# Reshaping an antibody against a DUF1259 domain-containing protein

Our starting design was an antibody Fv, its heavy chain (HC) and light chain (LC) set across a helix, a loop and neighboring strands of a DUF1259 domain-containing protein.

The target: MKEELWIANEVQKTLKARYEYRGGKFHFTRTKKLEVFLGSSLFVFKLDMEISFEHFQQDGAAINRASVYILPEEVLAFKHALRRFPIPFPIAFRQFTEMNQHIVEIVMESLEPPGNFAQRLAAALNAIEA

The starting Fv: VH: QVQLVQSGAEVKKPGSSVKVSCKASGGIFSYLSSNWVRQAPGQGLEWMGGINSLLDTTNYAQKFQGRVTITADKSTSTAYMELSSLRSEDTAVYYCARKGQDEAEDYGAFGVWGQGTTVTVSS VL: QSVLTQPPSASGTPGQRVTISCSGSSSNLGVIEWNWYQQLPGTAPKLLIYDYGYRASGVPDRFSGSKSGTSASLAISGLQSEDEADYYCAASDLVLNTTVFGGGIKLTVL

These interfaces were predicted, and every change in binding was calculated from them rather than measured. Numbering is sequential along each chain, and residues without HC or LC belong to the target.

HC F29 and HC Y31 rested on P90 in the loop, while HC L54, HC L55 and LC V95 covered the strands. HC Y107 lay against K79, I91 and F93, and LC N97 hydrogen-bonded to the F93 backbone. On the helix, LC E33 formed a salt bridge with K79, HC E105 with R83, and LC D51 with both.

Each variant was compared with its parent, the best design up to that point.

## 1. HC Y31→L and HC T57→D

The calculation strongly disfavored HC Y31→L with HC T57→D. The tyrosine had rested on P90, while the threonine had no lasting contact. The variant could not be placed reliably, leaving the responsible mutation unclear.

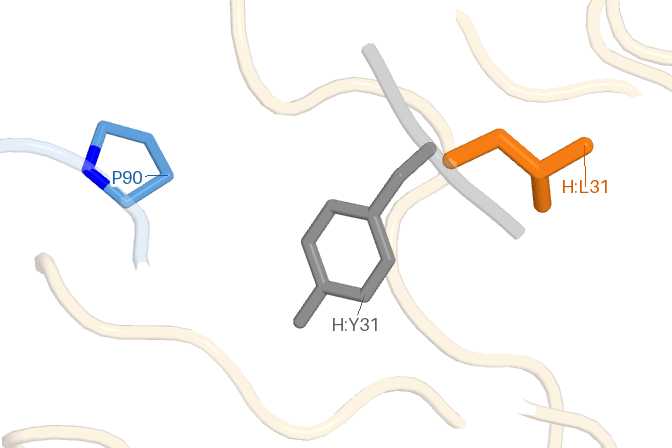
HC Y31→L near P90, with the old side chain gray, the new one orange and target residues blue. Each close-up shows one of several predicted models, with close polar atoms joined by dashes; the text follows the consensus of the predictions, so the two can differ.

## 2. HC F29→Y and LC V31→G

HC F29→Y with LC V31→G came out about even, so the parent stayed. The tyrosine kept P90 and S110, reached L111 and hydrogen-bonded to its backbone, but glycine gave up most of the packing on V75 and L76. A gain and a loss may have cancelled.

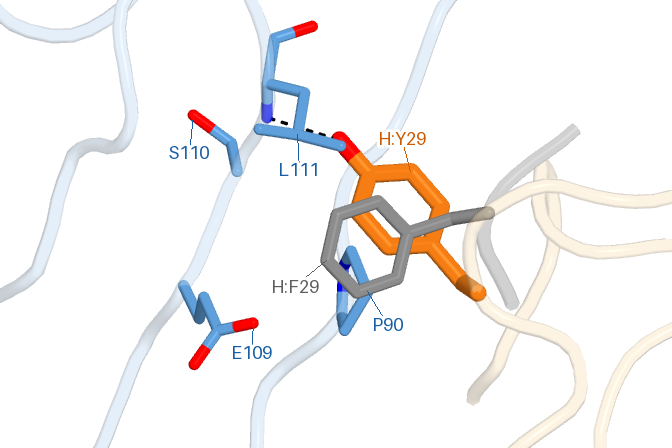
HC F29→Y beside P90, E109, S110 and L111.

## 3. HC L55→E, HC D106→H and LC Y50→W

Together, HC L55→E, HC D106→H and LC Y50→W were heavily disfavored. In the parent, the leucine had covered A92, R94 and V107, the aspartate had touched I91, and the tyrosine had grazed R83. No dependable complex emerged. Putting charge against A92 and V107 was plausibly costly, though either bulkier neighbor of the helix and loop could have contributed.

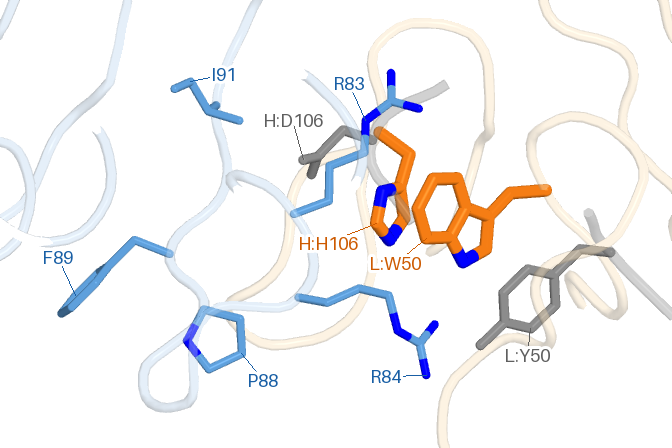
HC D106→H and LC Y50→W with R83, R84, P88, F89 and I91.

## 4. HC L55→D and HC A104→E

HC L55→D with HC A104→E was also strongly disfavored, with no trustworthy placement. The alanine had only brushed P88. Again an acid had replaced the leucine, suggesting that nearby R94 could not compensate for lost hydrophobic packing.

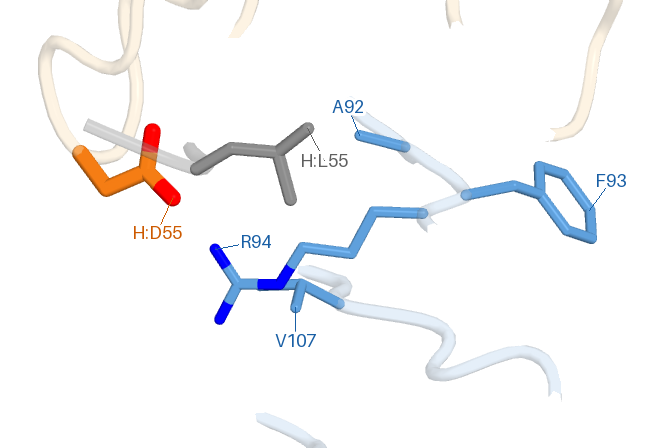
HC L55→D, laid onto the parent's pose, near A92, F93, R94 and V107.

## 5. HC L55→I, HC D106→T and LC V95→I

The calculation favored HC L55→I, HC D106→T and LC V95→I, and this variant became the parent. HC I55 kept the leucine's partners and added a backbone hydrogen bond to R94. HC T106 left I91, while its neighbor HC E105 gained a backbone hydrogen bond to R83. LC I95 held Q95 and V104 but lost R94. The new bonds may have outweighed the lost packing, although no mutation could claim the credit alone.

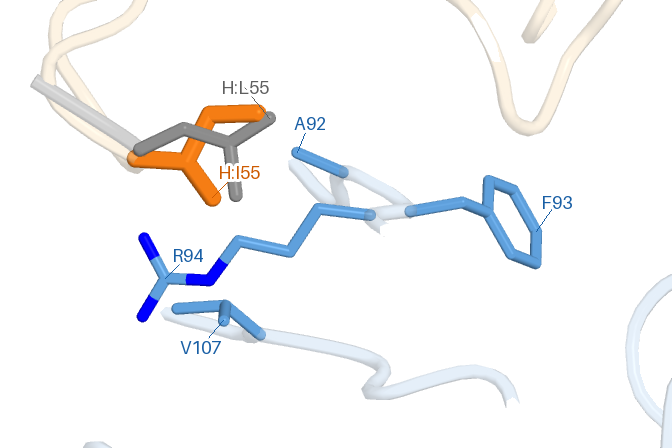
HC L55→I among A92, F93, R94 and V107.

## 6. LC G30→D and LC I95→V

LC G30→D with the reversion LC I95→V was favored, and both were carried forward. Valine regained R94 and made a backbone-to-backbone hydrogen bond with Q95. The aspartate touched E73, where glycine had had no steady partner, and LC V31 shifted from L76 to P72. Since two acids do not attract, a better fit of the loops seemed the likelier explanation.

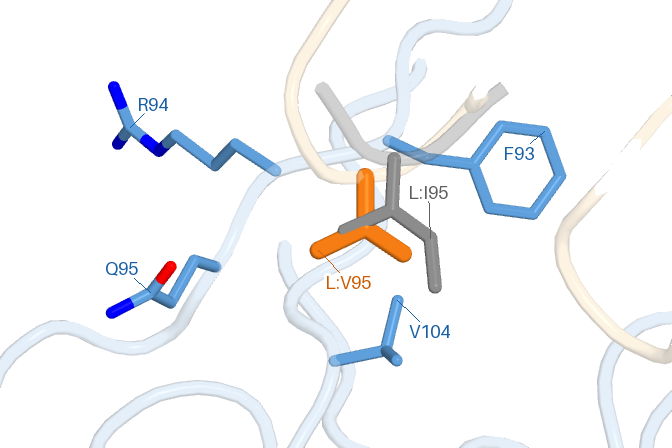
LC I95→V beside F93, R94, Q95 and V104.

## 7. HC F29→M and LC E33→K

HC F29→M with LC E33→K was disfavored by a wide margin. The phenylalanine had lain on F89 and P90, and the glutamate had formed salt bridges with K79 and R83. The prediction settled on no convincing arrangement, but a lysine facing those positive charges would be expected to repel them.

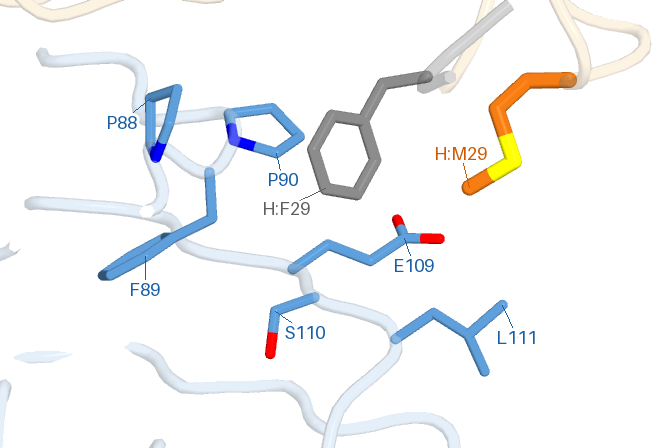
HC F29→M, overlaid on the parent's pose, with P88, F89, P90 and E109 through L111.

## 8. HC F29→Y and LC W34→L

The calculation favored HC F29→Y with LC W34→L, giving a new parent. Tyrosine retained F89 and P90, added S110 and hydrogen-bonded to the P88 backbone. Neither residue at LC 34 touched the target consistently, so any effect there was presumably indirect. Unlike variant 2, this one kept LC V31, which may have let a benefit from the hydroxyl show.

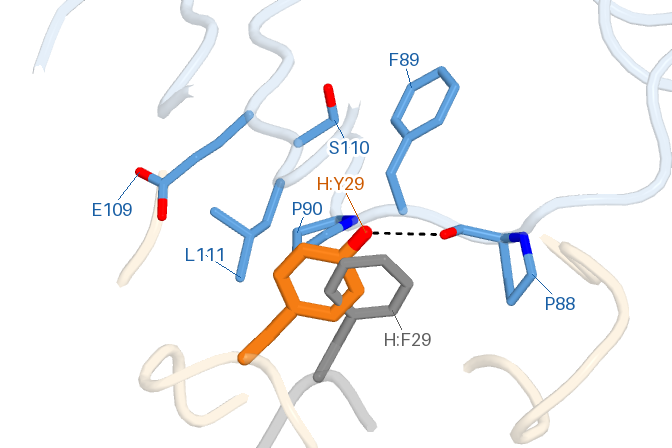
HC F29→Y near P88, F89, P90 and E109 through L111.

## 9. HC I55→L and LC D51→I

HC I55→L with LC D51→I was strongly disfavored and yielded no reliable complex. The aspartate had paired with K79 and R83 and hydrogen-bonded to H80, none of which an isoleucine side chain can do. Because leucine had been accommodated at HC 55 in the starting design, the missing acid was the likelier cause.

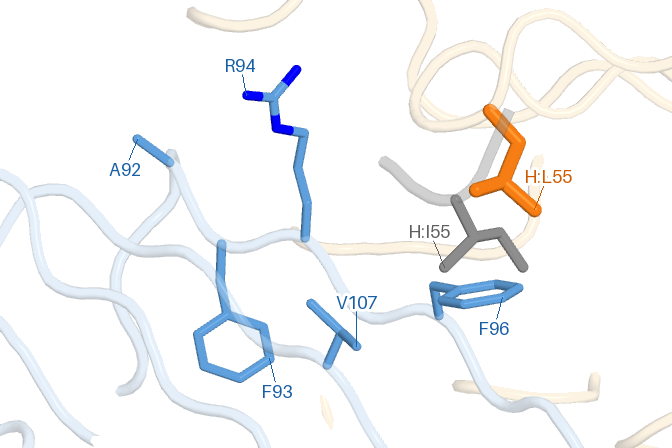
HC I55→L with A92, F93, R94, F96 and V107.

## 10. HC Y29→G, HC E103→Q and HC Y107→W

The calculation was roughly indifferent to HC Y29→G, HC E103→Q and HC Y107→W, and the parent was retained. Glycine lost the contacts of HC Y29, and glutamine lost a faint touch on P86 and P88. Tryptophan kept K79, L82, I91 and F93 but not R83. Its larger ring may have compensated, but the contacts did not explain why these losses cost so little.

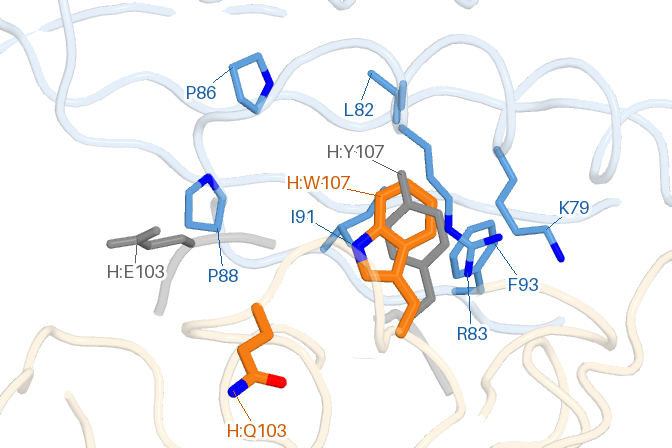
HC Y107→W and HC E103→Q with K79, L82, R83, P86, P88, I91 and F93.

## 11. HC E103→I and LC V95→I

HC E103→I with LC V95→I was favored and took over as parent. HC I103 merely skimmed P88, and LC I95 kept the valine's packing partners. Elsewhere, HC Q101 reached P90, and HC Y29 moved its hydrogen bond from the backbone of P88 to that of L111. The gain may have come from the loops settling differently, since the mutated residues' own contacts barely changed.

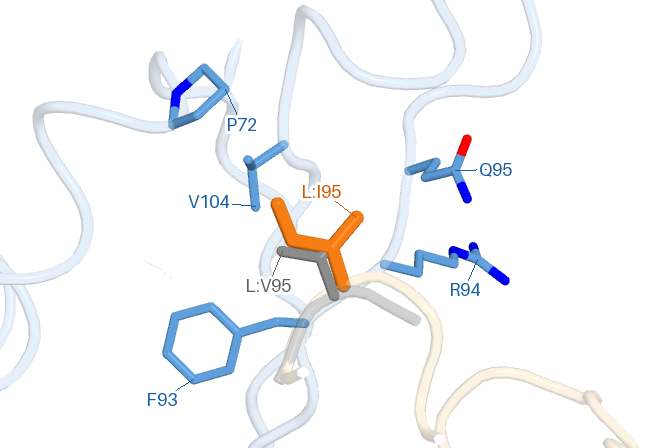
LC V95→I near P72, F93, R94, Q95 and V104.

## 12. HC I55→K and LC D30→A

The calculation heavily disfavored HC I55→K with LC D30→A and could not position the variant with confidence. The aspartate had touched E73, and the isoleucine had covered A92, R94 and V107. Lysine probably suited neither that hydrophobic patch nor the charge of R94.

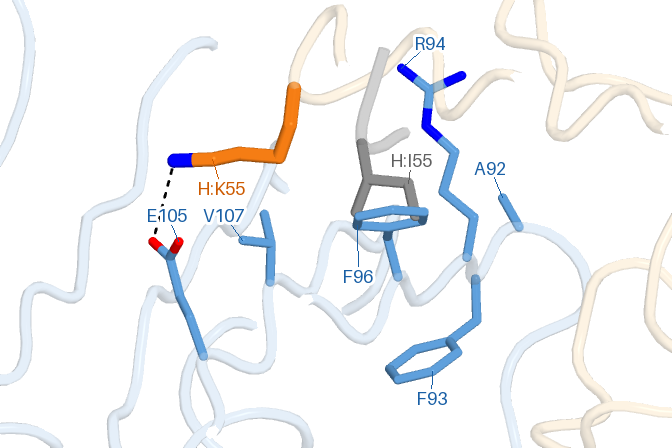
HC I55→K among A92, F93, R94, F96, E105 and V107.

## 13. LC D30→M and LC N97→L

LC D30→M with LC N97→L was strongly disfavored. Methionine lay on P72 instead of E73, while LC V31 lost P72 and HC Q101 lost P90. Leucine, lacking asparagine's amide, gave up the hydrogen bond to the F93 backbone and hardly reached that residue, a plausible source of the penalty.

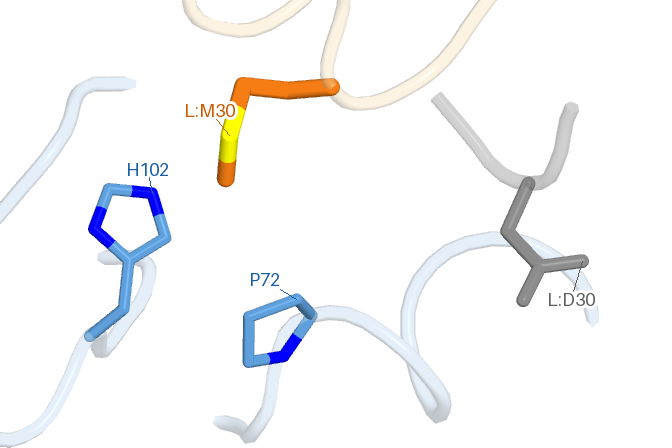
LC D30→M near P72 and H102, with the parent laid onto the variant's pose.

## 14. LC Y54→N and LC N97→L

LC Y54→N with LC N97→L was likewise sharply disfavored. The smaller LC N54 surrendered most of the packing on R83, the F93 hydrogen bond vanished again, and contacts with P72, E73 and P90 slipped. Two poor outcomes sharing LC N97→L pointed toward that bond, without isolating it.

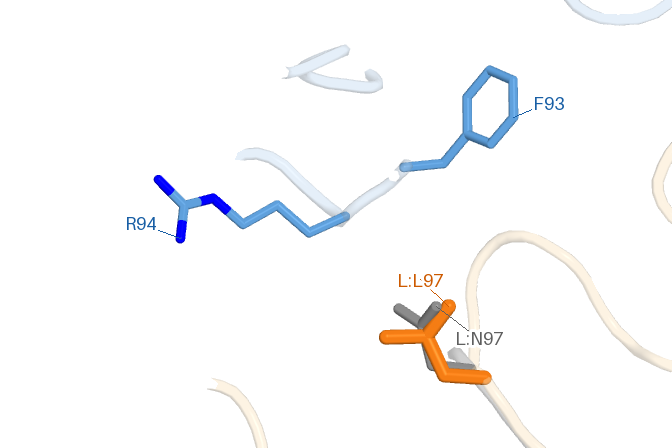
LC N97→L beside F93 and R94.

## 15. HC Y29→H, LC V31→A and LC Y54→R

The calculation strongly disfavored HC Y29→H, LC V31→A and LC Y54→R. Histidine lost the tyrosine's hold around P90 and L111, alanine let go of P72 and V75, and arginine brought positive charge close to R83. Variants 2 and 10 had absorbed the loss of LC V31 or HC Y29, so repulsion or accumulated losses may have made the difference.

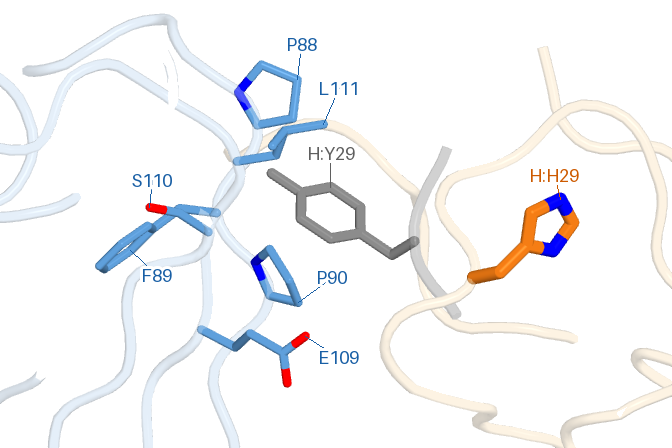
HC Y29→H with P88, F89, P90 and E109 through L111.

## 16. HC Y31→W and LC D51→Y

HC Y31→W with LC D51→Y was heavily disfavored, and no credible binding mode was found. As in variant 9, the acid that had paired with K79 and R83 was gone, probably at a cost. A larger ring against P90 may also have fitted poorly.

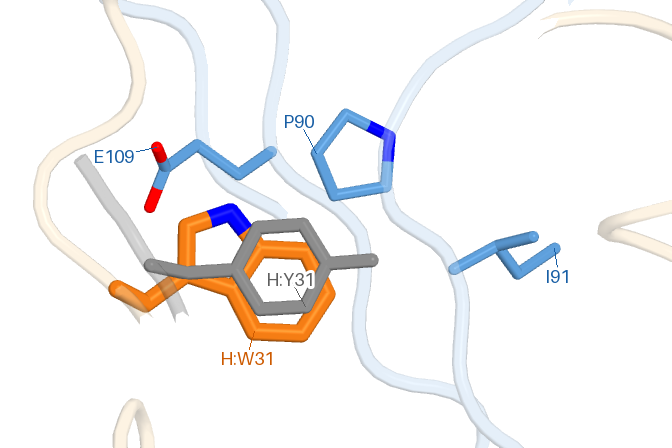
HC Y31→W, placed on the parent's pose, near P90, I91 and E109.

## 17. HC D102→M and HC Y107→E

HC D102→M with HC Y107→E was strongly disfavored. Methionine made fuller contact with P88. Glutamate kept K79 and formed a salt bridge with R83, but abandoned I91 and F93. Given that tryptophan had been tolerated here, a new charge pair seemed a poor substitute for aromatic packing.

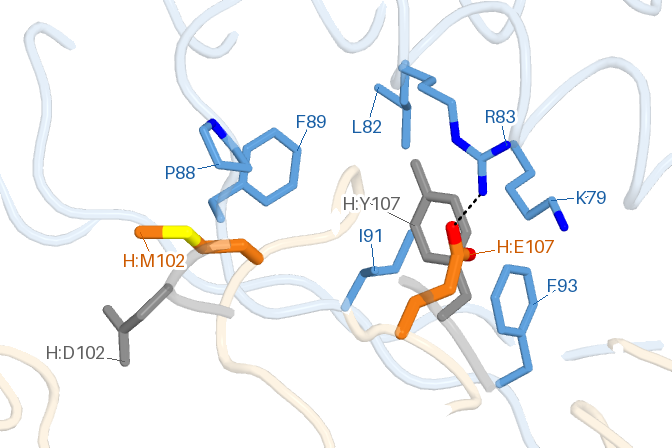
HC Y107→E and HC D102→M with K79, L82, R83, P88, F89, I91 and F93.

## The resulting design and its lessons

The best design was variant 11, which the calculation favored greatly over the start, with a confidently predicted interface. It carried HC F29→Y, HC L55→I, HC E103→I, HC D106→T, LC G30→D, LC W34→L and LC V95→I.

Its sequence: VH: QVQLVQSGAEVKKPGSSVKVSCKASGGIYSYLSSNWVRQAPGQGLEWMGGINSLIDTTNYAQKFQGRVTITADKSTSTAYMELSSLRSEDTAVYYCARKGQDIAETYGAFGVWGQGTTVTVSS VL: QSVLTQPPSASGTPGQRVTISCSGSSSNLDVIELNWYQQLPGTAPKLLIYDYGYRASGVPDRFSGSKSGTSASLAISGLQSEDEADYYCAASDLILNTTVFGGGIKLTVL

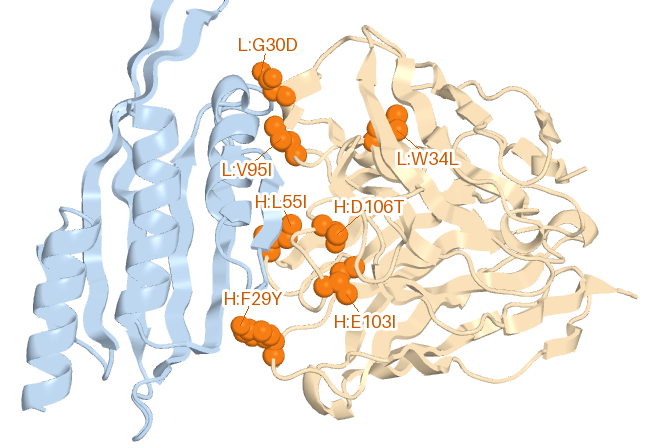
The whole final complex, with the target pale blue, the binder pale orange and side chains that differ from the start as orange spheres.

So what did this target want? Mutations always came in groups, so each preference remains an inference. On the helix, the predictions favored acids at LC 33 and LC 51, facing K79 and R83, and an aromatic ring at HC 107 reaching across to I91 and F93. On the strands, they favored branched hydrophobic residues: isoleucine or leucine at HC 55 over A92 and V107, and valine or isoleucine at LC 95 against Q95 and V104.

They also favored hydrogen bonds to the target's backbone, especially from asparagine at LC 97 to F93. Tyrosine at HC 29 offered such a bond along with packing on P90, though it appeared more dispensable. The changes to avoid, by these predictions, were either charge at HC 55, positive charge near K79 and R83, and loss of the LC 51 acid, the LC 97 amide or the HC 107 ring.